# Designing a nanobody against MutT

The target is the DNA mismatch repair protein MutT from Agathobacter.

Target sequence: MEMIDIYDKNRRSTGMQLPRKTKLQPGQFMLYVLALIEGKDGKYLITQRALDKKWAAGEWEIPGGGVAAGESSHDAVIREVHEETGLDISNADIRLIDSYCNEDAESGDNYFADIYQIRTDIDLSKVVVDPHEVIDVRLATIDEIRQLHEEIGFLHYKRLCNALSAIPADQSDPS

Starting nanobody, numbered sequentially along the chain: DVQLVESGGGLVQPGGSLRLSCAASESISGFRVLAWYRQGPGEQRELVAVIMRGGDTNYADSVKGRFTISRDNAKNMVYLLMSNLRPEDTAVYYCNRNALAPWGQGTQVTVSS

Folding the sequences together gives this model.
Amino acid sequence: MEMIDIYDKNRRSTGMQLPRKTKLQPGQFMLYVLALIEGKDGKYLITQRALDKKWAAGEWEIPGGGVAAGESSHDAVIREVHEETGLDISNADIRLIDSYCNEDAESGDNYFADIYQIRTDIDLSKVVVDPHEVIDVRLATIDEIRQLHEEIGFLHYKRLCNALSAIPADQSDPS
Amino acid sequence: DVQLVESGGGLVQPGGSLRLSCAASESISGFRVLAWYRQGPGEQRELVAVIMRGGDTNYADSVKGRFTISRDNAKNMVYLLMSNLRPEDTAVYYCNRNALAPWGQGTQVTVSS
């Protein structure tokens, strides 16, 4: 059973752990991570959700997932990227660029999300996805992501745009 | 750019079957994803079925169990076998490299009694 650590609205650990699929009560939050993986050409790795997903079927997204109990947000993004794409980013330049809170008391969809910028060489031919979960993979510019959002749907698009606007122009620091 | 030409549409009664064909102007064996879309009157284009290079397929819930996508790399053909058709399947059907190629004219499928 995959367990998650529970946080309060101020992102303080409560010391409680719950099964991953537990409907969270008001005031209970989990952690999510999102991976903005940028190759040398300035394009981002994006994946398309399978058509039979219960939520956001066929929409595009950046890799991500829930943070497990006892796992740091930083370690979770490395694990999630590997699980979803086969890429090992443990030696890449990994930077937290934004965090946000989502609270939906009706659904219990309460989480803090950390968005990481990851700069690494990407060979798309070496990306491995589960074809039951992901139906396509691309390297895309921000303009291409905007077009995909307008034509099909891009999950968390507004949050992604906010995170990117927080990065100072021409101050991408590789070291 | 590859050109993809759809055919095989027509008028069919509810519960009927049709087989759509898509002819490619060049080899499809290297294409990672080939797809069928449809667009009903006044609606946005909807992705209904995909077939990946390795043969794996995926379907929208609205057509799952009724539609079958296939590819014949030797003939540069993609097919959509539609069975147990319903009035809501009425649309223009398009084939594409998952939106990477120019759109063809499509083929009209009309399901009406």

All structures and binding outcomes here are computer predictions, not measurements.

## The CDR1 and CDR3 loops

Problem: Might F31→L with A99→V make the nanobody a weaker binder?

Solution: Not weaker; predicted binding is far stronger, and this becomes the working design. Binder position 31 in CDR1 has no steady contact before or after. In CDR3, A99 had none either, but V99 rests against target helix residues E151 and I152. Binder L47 also reaches I152, and binder L100 gains target E144 and Q147, while binder N98 loses hydrogen bonds to target Q48, D136 and R138. Better packing along the helix plausibly outweighs that loss, though neither substitution is tested alone.

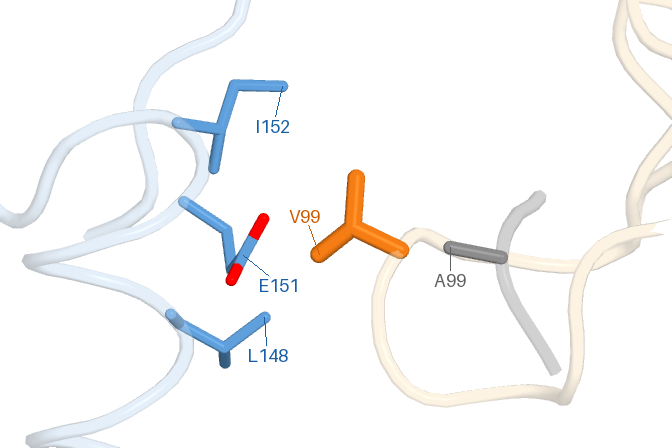
A99→V beside target L148, E151 and I152, with the old side chain gray, the new one orange and target residues blue. The close-ups each come from a single predicted structure, whose polar contacts are dashed; a bond that most other predictions lack is treated as absent in the text.

Problem: Relative to the working design, would R32→V be expected to raise or lower binding?

Solution: Lower it, most likely by a lot. Binder R32 in CDR1 lies against target V137, and with valine the model cannot place the nanobody reliably. Arginine's long reach may be what matters.

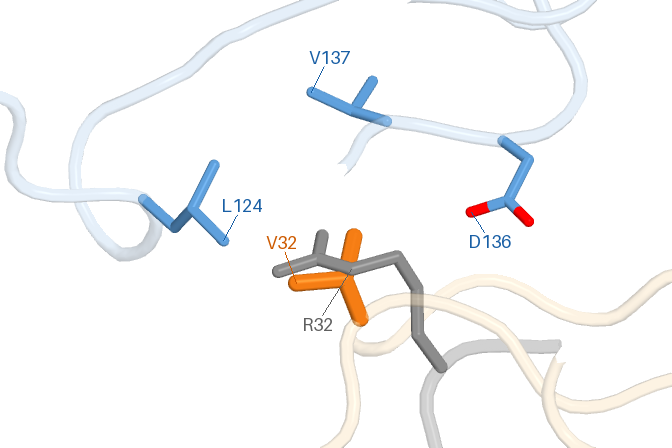
R32→V with target L124, D136 and V137.

Problem: Is predicted binding enhanced by V99→K?

Solution: No, greatly diminished. Binder V99 touches target E151 and I152, whereas the lysine design has no dependable docking position. Lysine could in principle pair with the glutamate, but the site seems to prefer a compact nonpolar group.

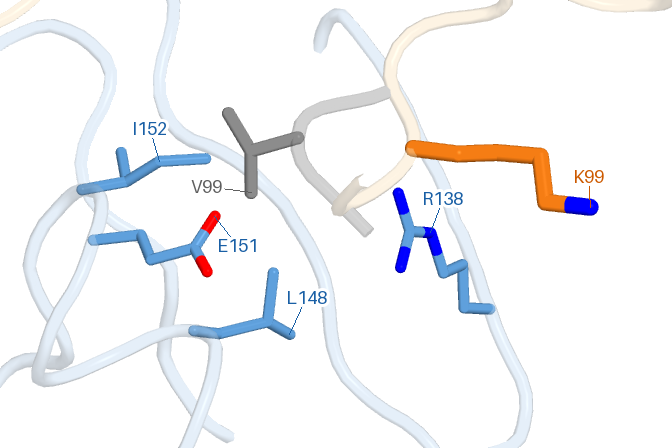
V99→K with target R138, L148, E151 and I152.

Problem: Say whether V33→M raises predicted binding.

Solution: It doesn't; it lowers it sharply. Binder V33 in CDR1 sits against D136 on a target strand. With methionine the arrangement of the complex becomes uncertain, perhaps because the longer side chain lacks room.

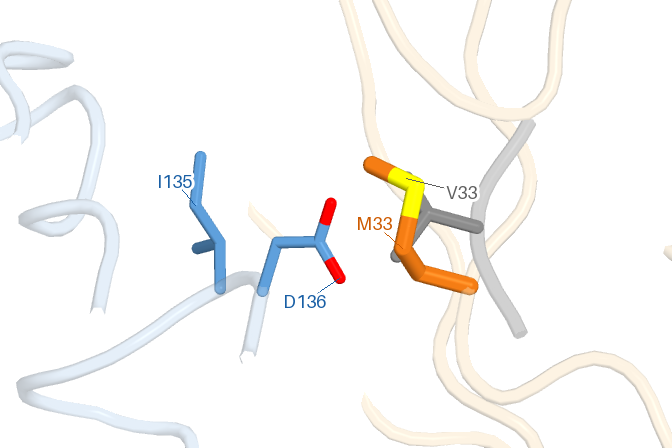
V33→M with target I135 and D136.

Problem: Could you tell me if L100→K makes for a weaker binder?

Solution: Yes, a much weaker one in the prediction. Binder L100 in CDR3 nestles against target E144, Q147 and L148, and lysine leaves the model without a convincing complex. A positive charge near E144 apparently cannot replace leucine's fit on this helix.

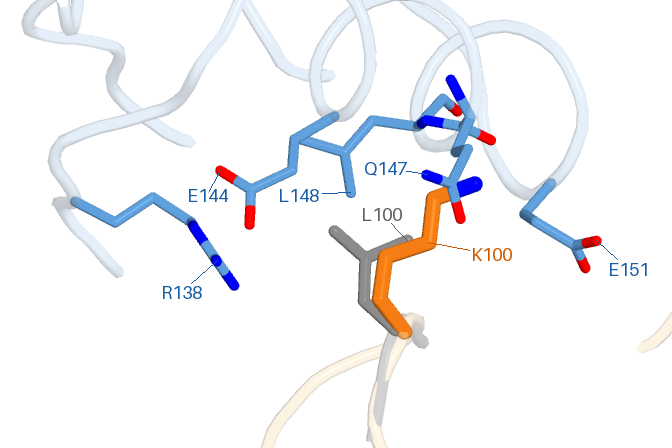
L100→K, laid onto the earlier design's pose, with target R138, E144, Q147, L148 and E151.

## The strand around target D136

Problem: Would V33→T be expected to raise or lower binding?

Solution: Raise it, most likely, and the design carries forward. Binder T33 keeps valine's contact with target D136 and adds hydrogen bonds to that residue and to the backbone of target I135. Binder R32 also gains a hydrogen bond to the backbone of target L124. Threonine is nearly valine's shape, so it probably satisfies these polar groups without needing more space.

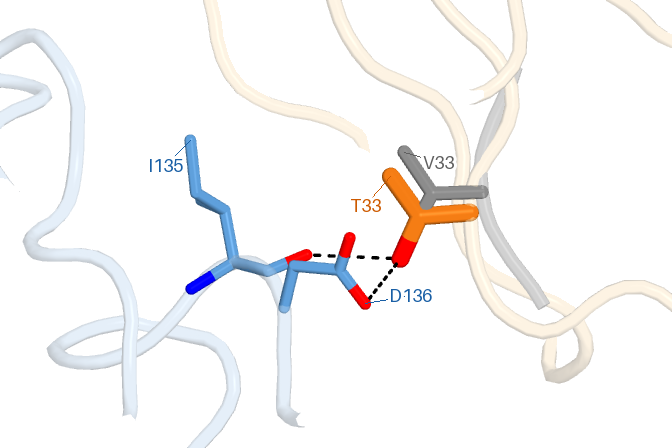
V33→T with target I135 and D136.

Problem: Is modelled binding enhanced by T33→K?

Solution: No, it falls a long way. Binder K33 still touches target D136, forms a salt bridge with it and hydrogen-bonds to target Q48, but threonine's hydrogen bonds to D136 and the I135 backbone are gone. As with methionine, length may be the obstacle, even with a complementary charge.

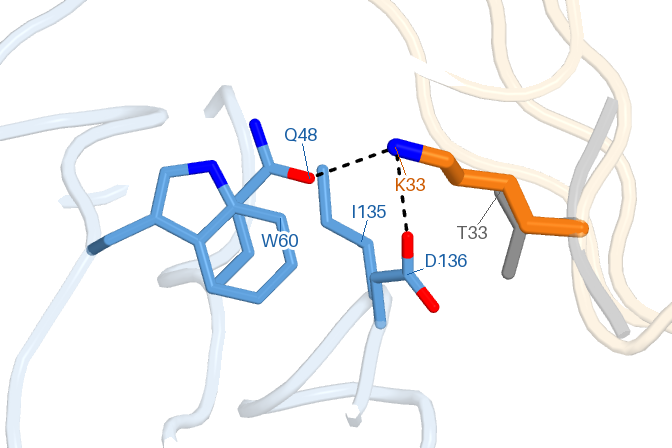
T33→K with target Q48, W60, I135 and D136.

## CDR3 and the surrounding contacts

Problem: Say whether Y59→Q with L100→F raises predicted binding.

Solution: It doesn't; it lowers it greatly. Binder position 59 in CDR2 only grazes target L51 and D52 with either residue. Binder F100 keeps leucine's three helix partners and adds target R138, but binder N58 loses target A50 and binder V99 loses target E151. The bulky ring may shift the nanobody, although the two substitutions cannot be judged separately.

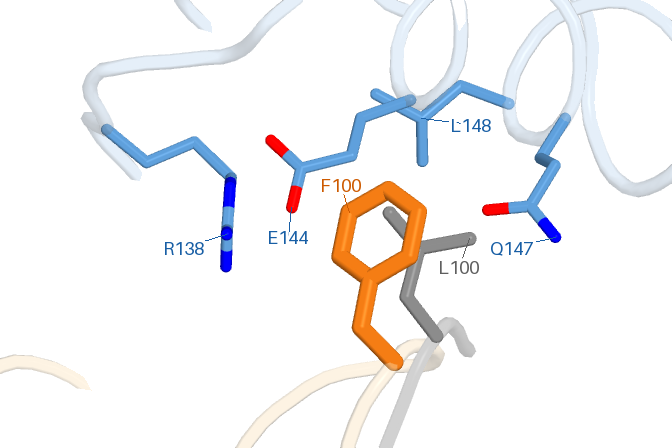
L100→F with target R138, E144, Q147 and L148.

Problem: Might R97→M make the nanobody a weaker binder?

Solution: Yes, it is predicted to be far weaker. Binder R97 in CDR3 just brushes target D136, and methionine has no steady contact. Binder Y37 gains target I152, while binder V99 trades target E151 for L148. These small shifts do not explain so large a drop. Arginine may support the loop's shape or favor the acidic surface nearby.

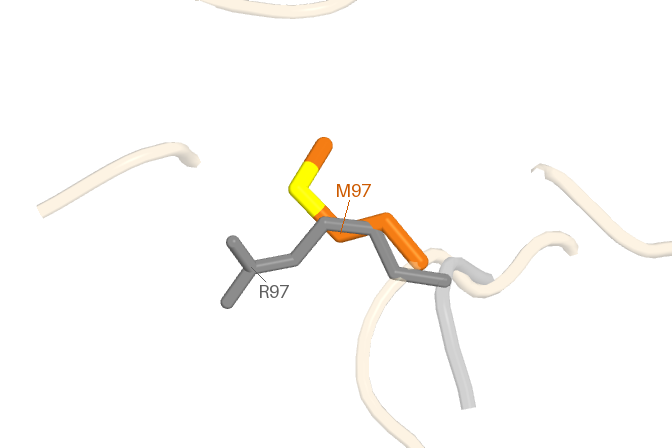
R97→M, with no target residue close enough to be drawn.

Problem: Would T33→L with N58→M be expected to raise or lower binding?

Solution: Lower it, most likely steeply. In the working design, binder T33 hydrogen-bonds to target I135 and D136. Binder N58 in CDR2 contacts target A50 and I135 and hydrogen-bonds to the backbone of target L51. Neither new side chain can make such bonds, and no reliable complex emerges. Either substitution could be responsible.

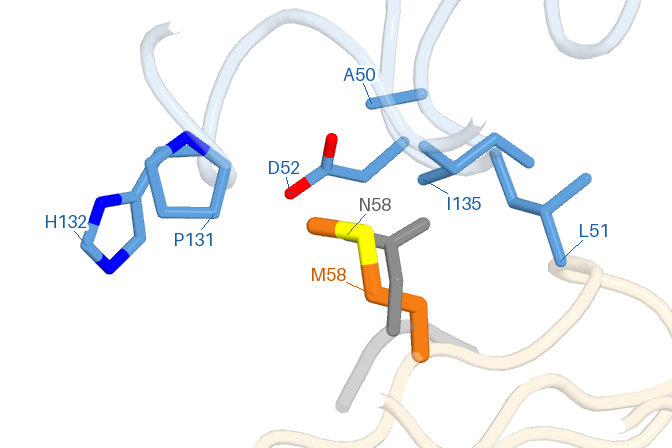
N58→M with target A50, L51, D52, P131, H132 and I135.

Problem: Is predicted binding enhanced by R32→A with R97→I?

Solution: No, heavily diminished. Binder A32 loses arginine's hold on target L124 and V137 and merely skims target D136. Binder I97 gives up a faint contact with D136 and makes a backbone hydrogen bond to target R138, while binder D61 meets target D52. These gains seem too small to offset removing two arginines, each of which also proved costly to replace alone.

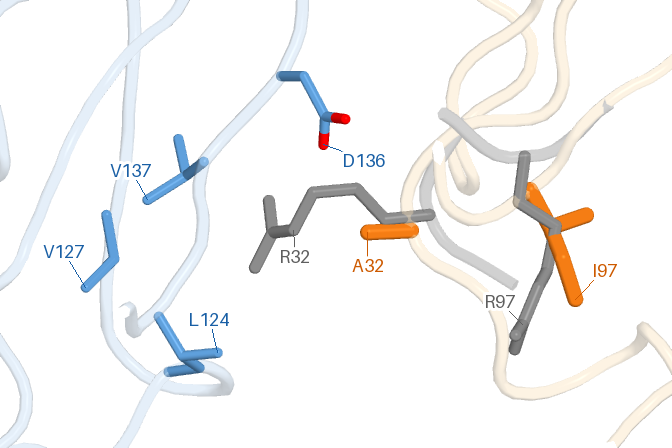
R32→A and R97→I with target L124, V127, D136 and V137.

Problem: Say whether V99→Q raises predicted binding.

Solution: It doesn't; it lowers it, though less severely than lysine does. Binder Q99 leaves target E151 and I152 and only brushes target R138. Binder N98 regains hydrogen bonds to target Q48 and D136, but binder R32 loses target V137, and binder L100 swaps target E144 for E151. This suggests that valine's packing on the helix is worth more than the restored bonds.

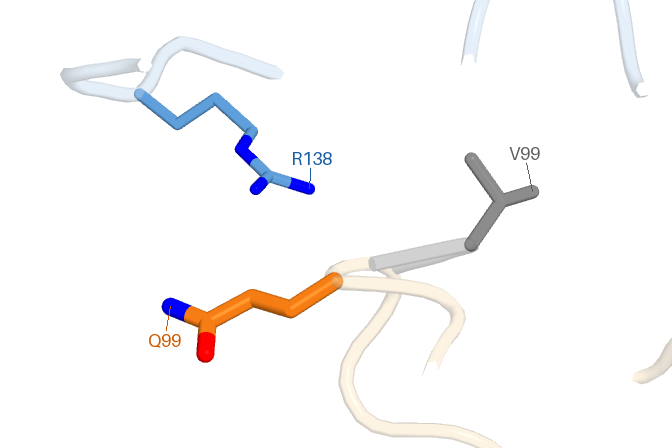
V99→Q, the old binder laid onto the new pose, with target R138.

Problem: Could you tell me if L100→S makes for a weaker binder?

Solution: Yes, far weaker by prediction, and the model cannot settle on a placement. Serine is probably too small and polar to cover target E144, Q147 and L148 as the binder's leucine does.

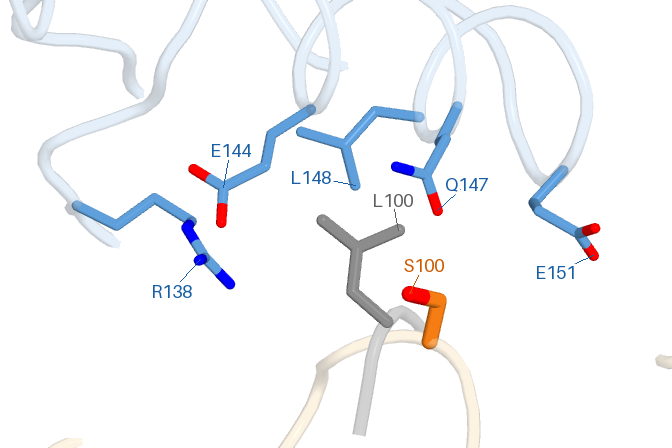
L100→S, laid onto the earlier design's pose, with target R138, E144, Q147, L148 and E151.

Problem: Would Y59→L with L100→I be expected to raise or lower binding?

Solution: Lower it, most likely by a wide margin. Binder position 59 stays at the fringe of target L51 and D52. Binder I100 keeps target Q147 and L148 but exchanges E144 for E151, which binder V99 loses. Binder N98 again hydrogen-bonds to target Q48 and D136. Isoleucine's earlier branch point may disturb the helix fit, but losing the binder's Y59 could also matter.

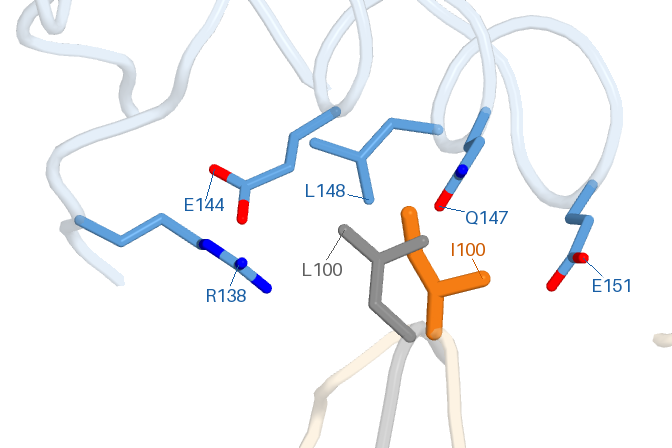
L100→I with target R138, E144, Q147, L148 and E151.

## CDR2 and the target loops

Problem: Is modelled binding enhanced by M52→V with N58→K?

Solution: No, greatly diminished. Binder M52 in CDR2 lies across target P131 and I135, and binder N58 contacts target A50, L51 and I135. The new design has no trustworthy docked structure. Valine may fall short of methionine's reach, or lysine may fit poorly where asparagine bonds to the L51 backbone.

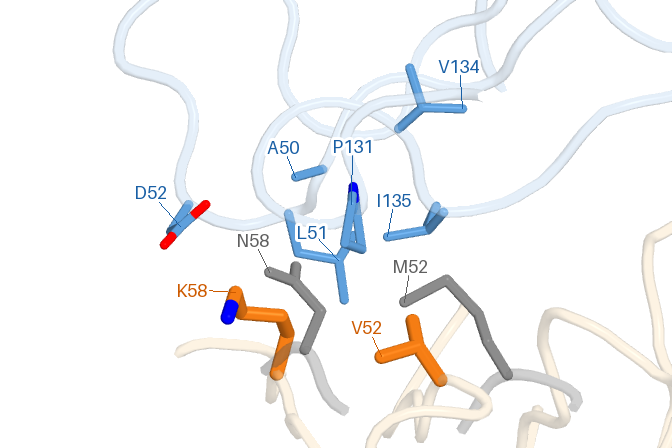
N58→K and M52→V with target A50, L51, D52, P131, V134 and I135.

Problem: Say whether M52→F raises predicted binding.

Solution: It doesn't; it lowers it sharply, and the nanobody's placement becomes uncertain. Target P131 and I135 are nonpolar, but so is phenylalanine, so shape is the likelier issue. The binder's flexible methionine may conform where a rigid ring cannot.

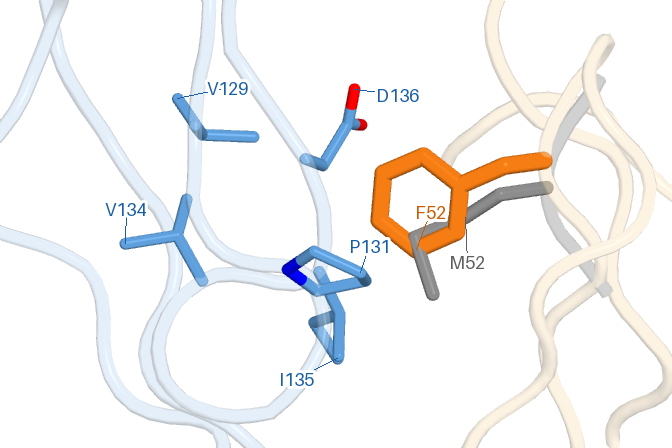
M52→F with target V129, P131, V134, I135 and D136.

Problem: Might R32→T with M52→V make the nanobody a weaker binder?

Solution: Yes, much weaker in the model, which finds no credible complex. Binder R32 reaches target L124 and V137, and binder M52 covers target P131 and I135. Both replacements are short and branched, and may fail to span those gaps. The loss cannot be divided between them.

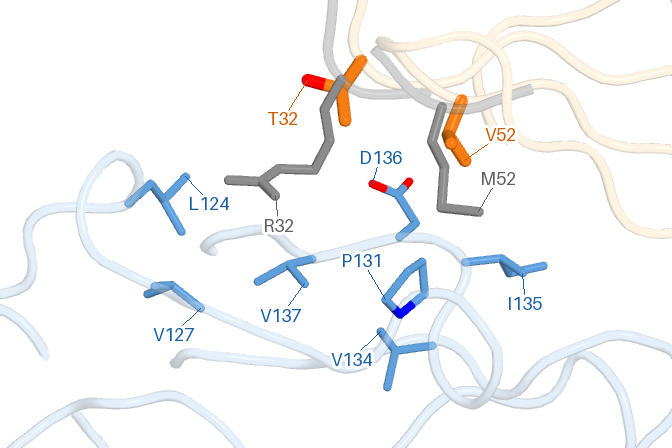
R32→T and M52→V with target L124, V127, P131, V134, I135, D136 and V137.

Problem: Would N58→L with L100→F be expected to raise or lower binding?

Solution: Lower it, most likely by a lot, with no dependable docking position. Leucine resembles the binder's N58 in size but cannot make its side-chain hydrogen bonds, so the link to the target L51 backbone is presumably lost. Phenylalanine adds bulk where binder L100 meets target E144, Q147 and L148. Either could account for the drop.

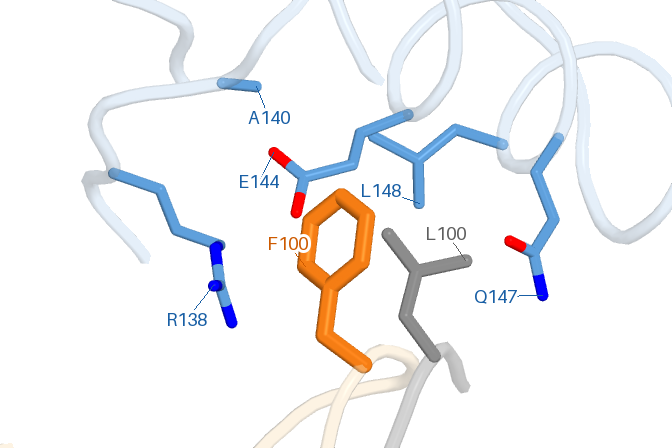
L100→F with target R138, A140, E144, Q147 and L148.

## The whole interface

The best design carries F31→L, V33→T and A99→V. It is predicted to bind far better than the starting nanobody, with a confidently modelled interface.

Final sequence: DVQLVESGGGLVQPGGSLRLSCAASESISGLRTLAWYRQGPGEQRELVAVIMRGGDTNYADSVKGRFTISRDNAKNMVYLLMSNLRPEDTAVYYCNRNVLAPWGQGTQVTVSS

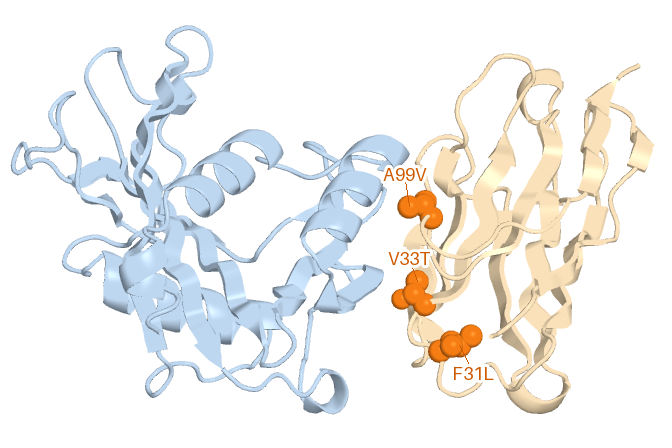
The final complex, with the target pale blue, the binder pale orange and side chains that differ from the start as orange spheres.

Along the target helix from E144 to I152, the predictions favor closely fitting aliphatic side chains: valine at binder position 99 and leucine at 100, accompanied by framework L47. At target I135 and D136, they favor a small hydrogen-bonding residue at binder position 33, with threonine the best tried. Binder position 32 does best with a long arginine reaching target L124 and V137, and binder R97 is worth keeping despite little direct contact.

In CDR2, the predictions favor flexible, nonpolar M52 over target P131 and I135. They also favor keeping binder N58, which bonds to the target L51 backbone, although it is only ever replaced alongside another residue. Binder V50, D56 and N98, and the salt bridge from binder K64 to target D52, complete the modelled interface but remain untested.

The changes to avoid are long side chains at binder position 33, short ones at 32, polar ones at 99 or 100, and an aromatic ring at 52 and possibly 100. Lysine placed near an acidic target residue lowers predicted binding at 33, 99 and 100 alike, so fit appears to count for more here than matching charges.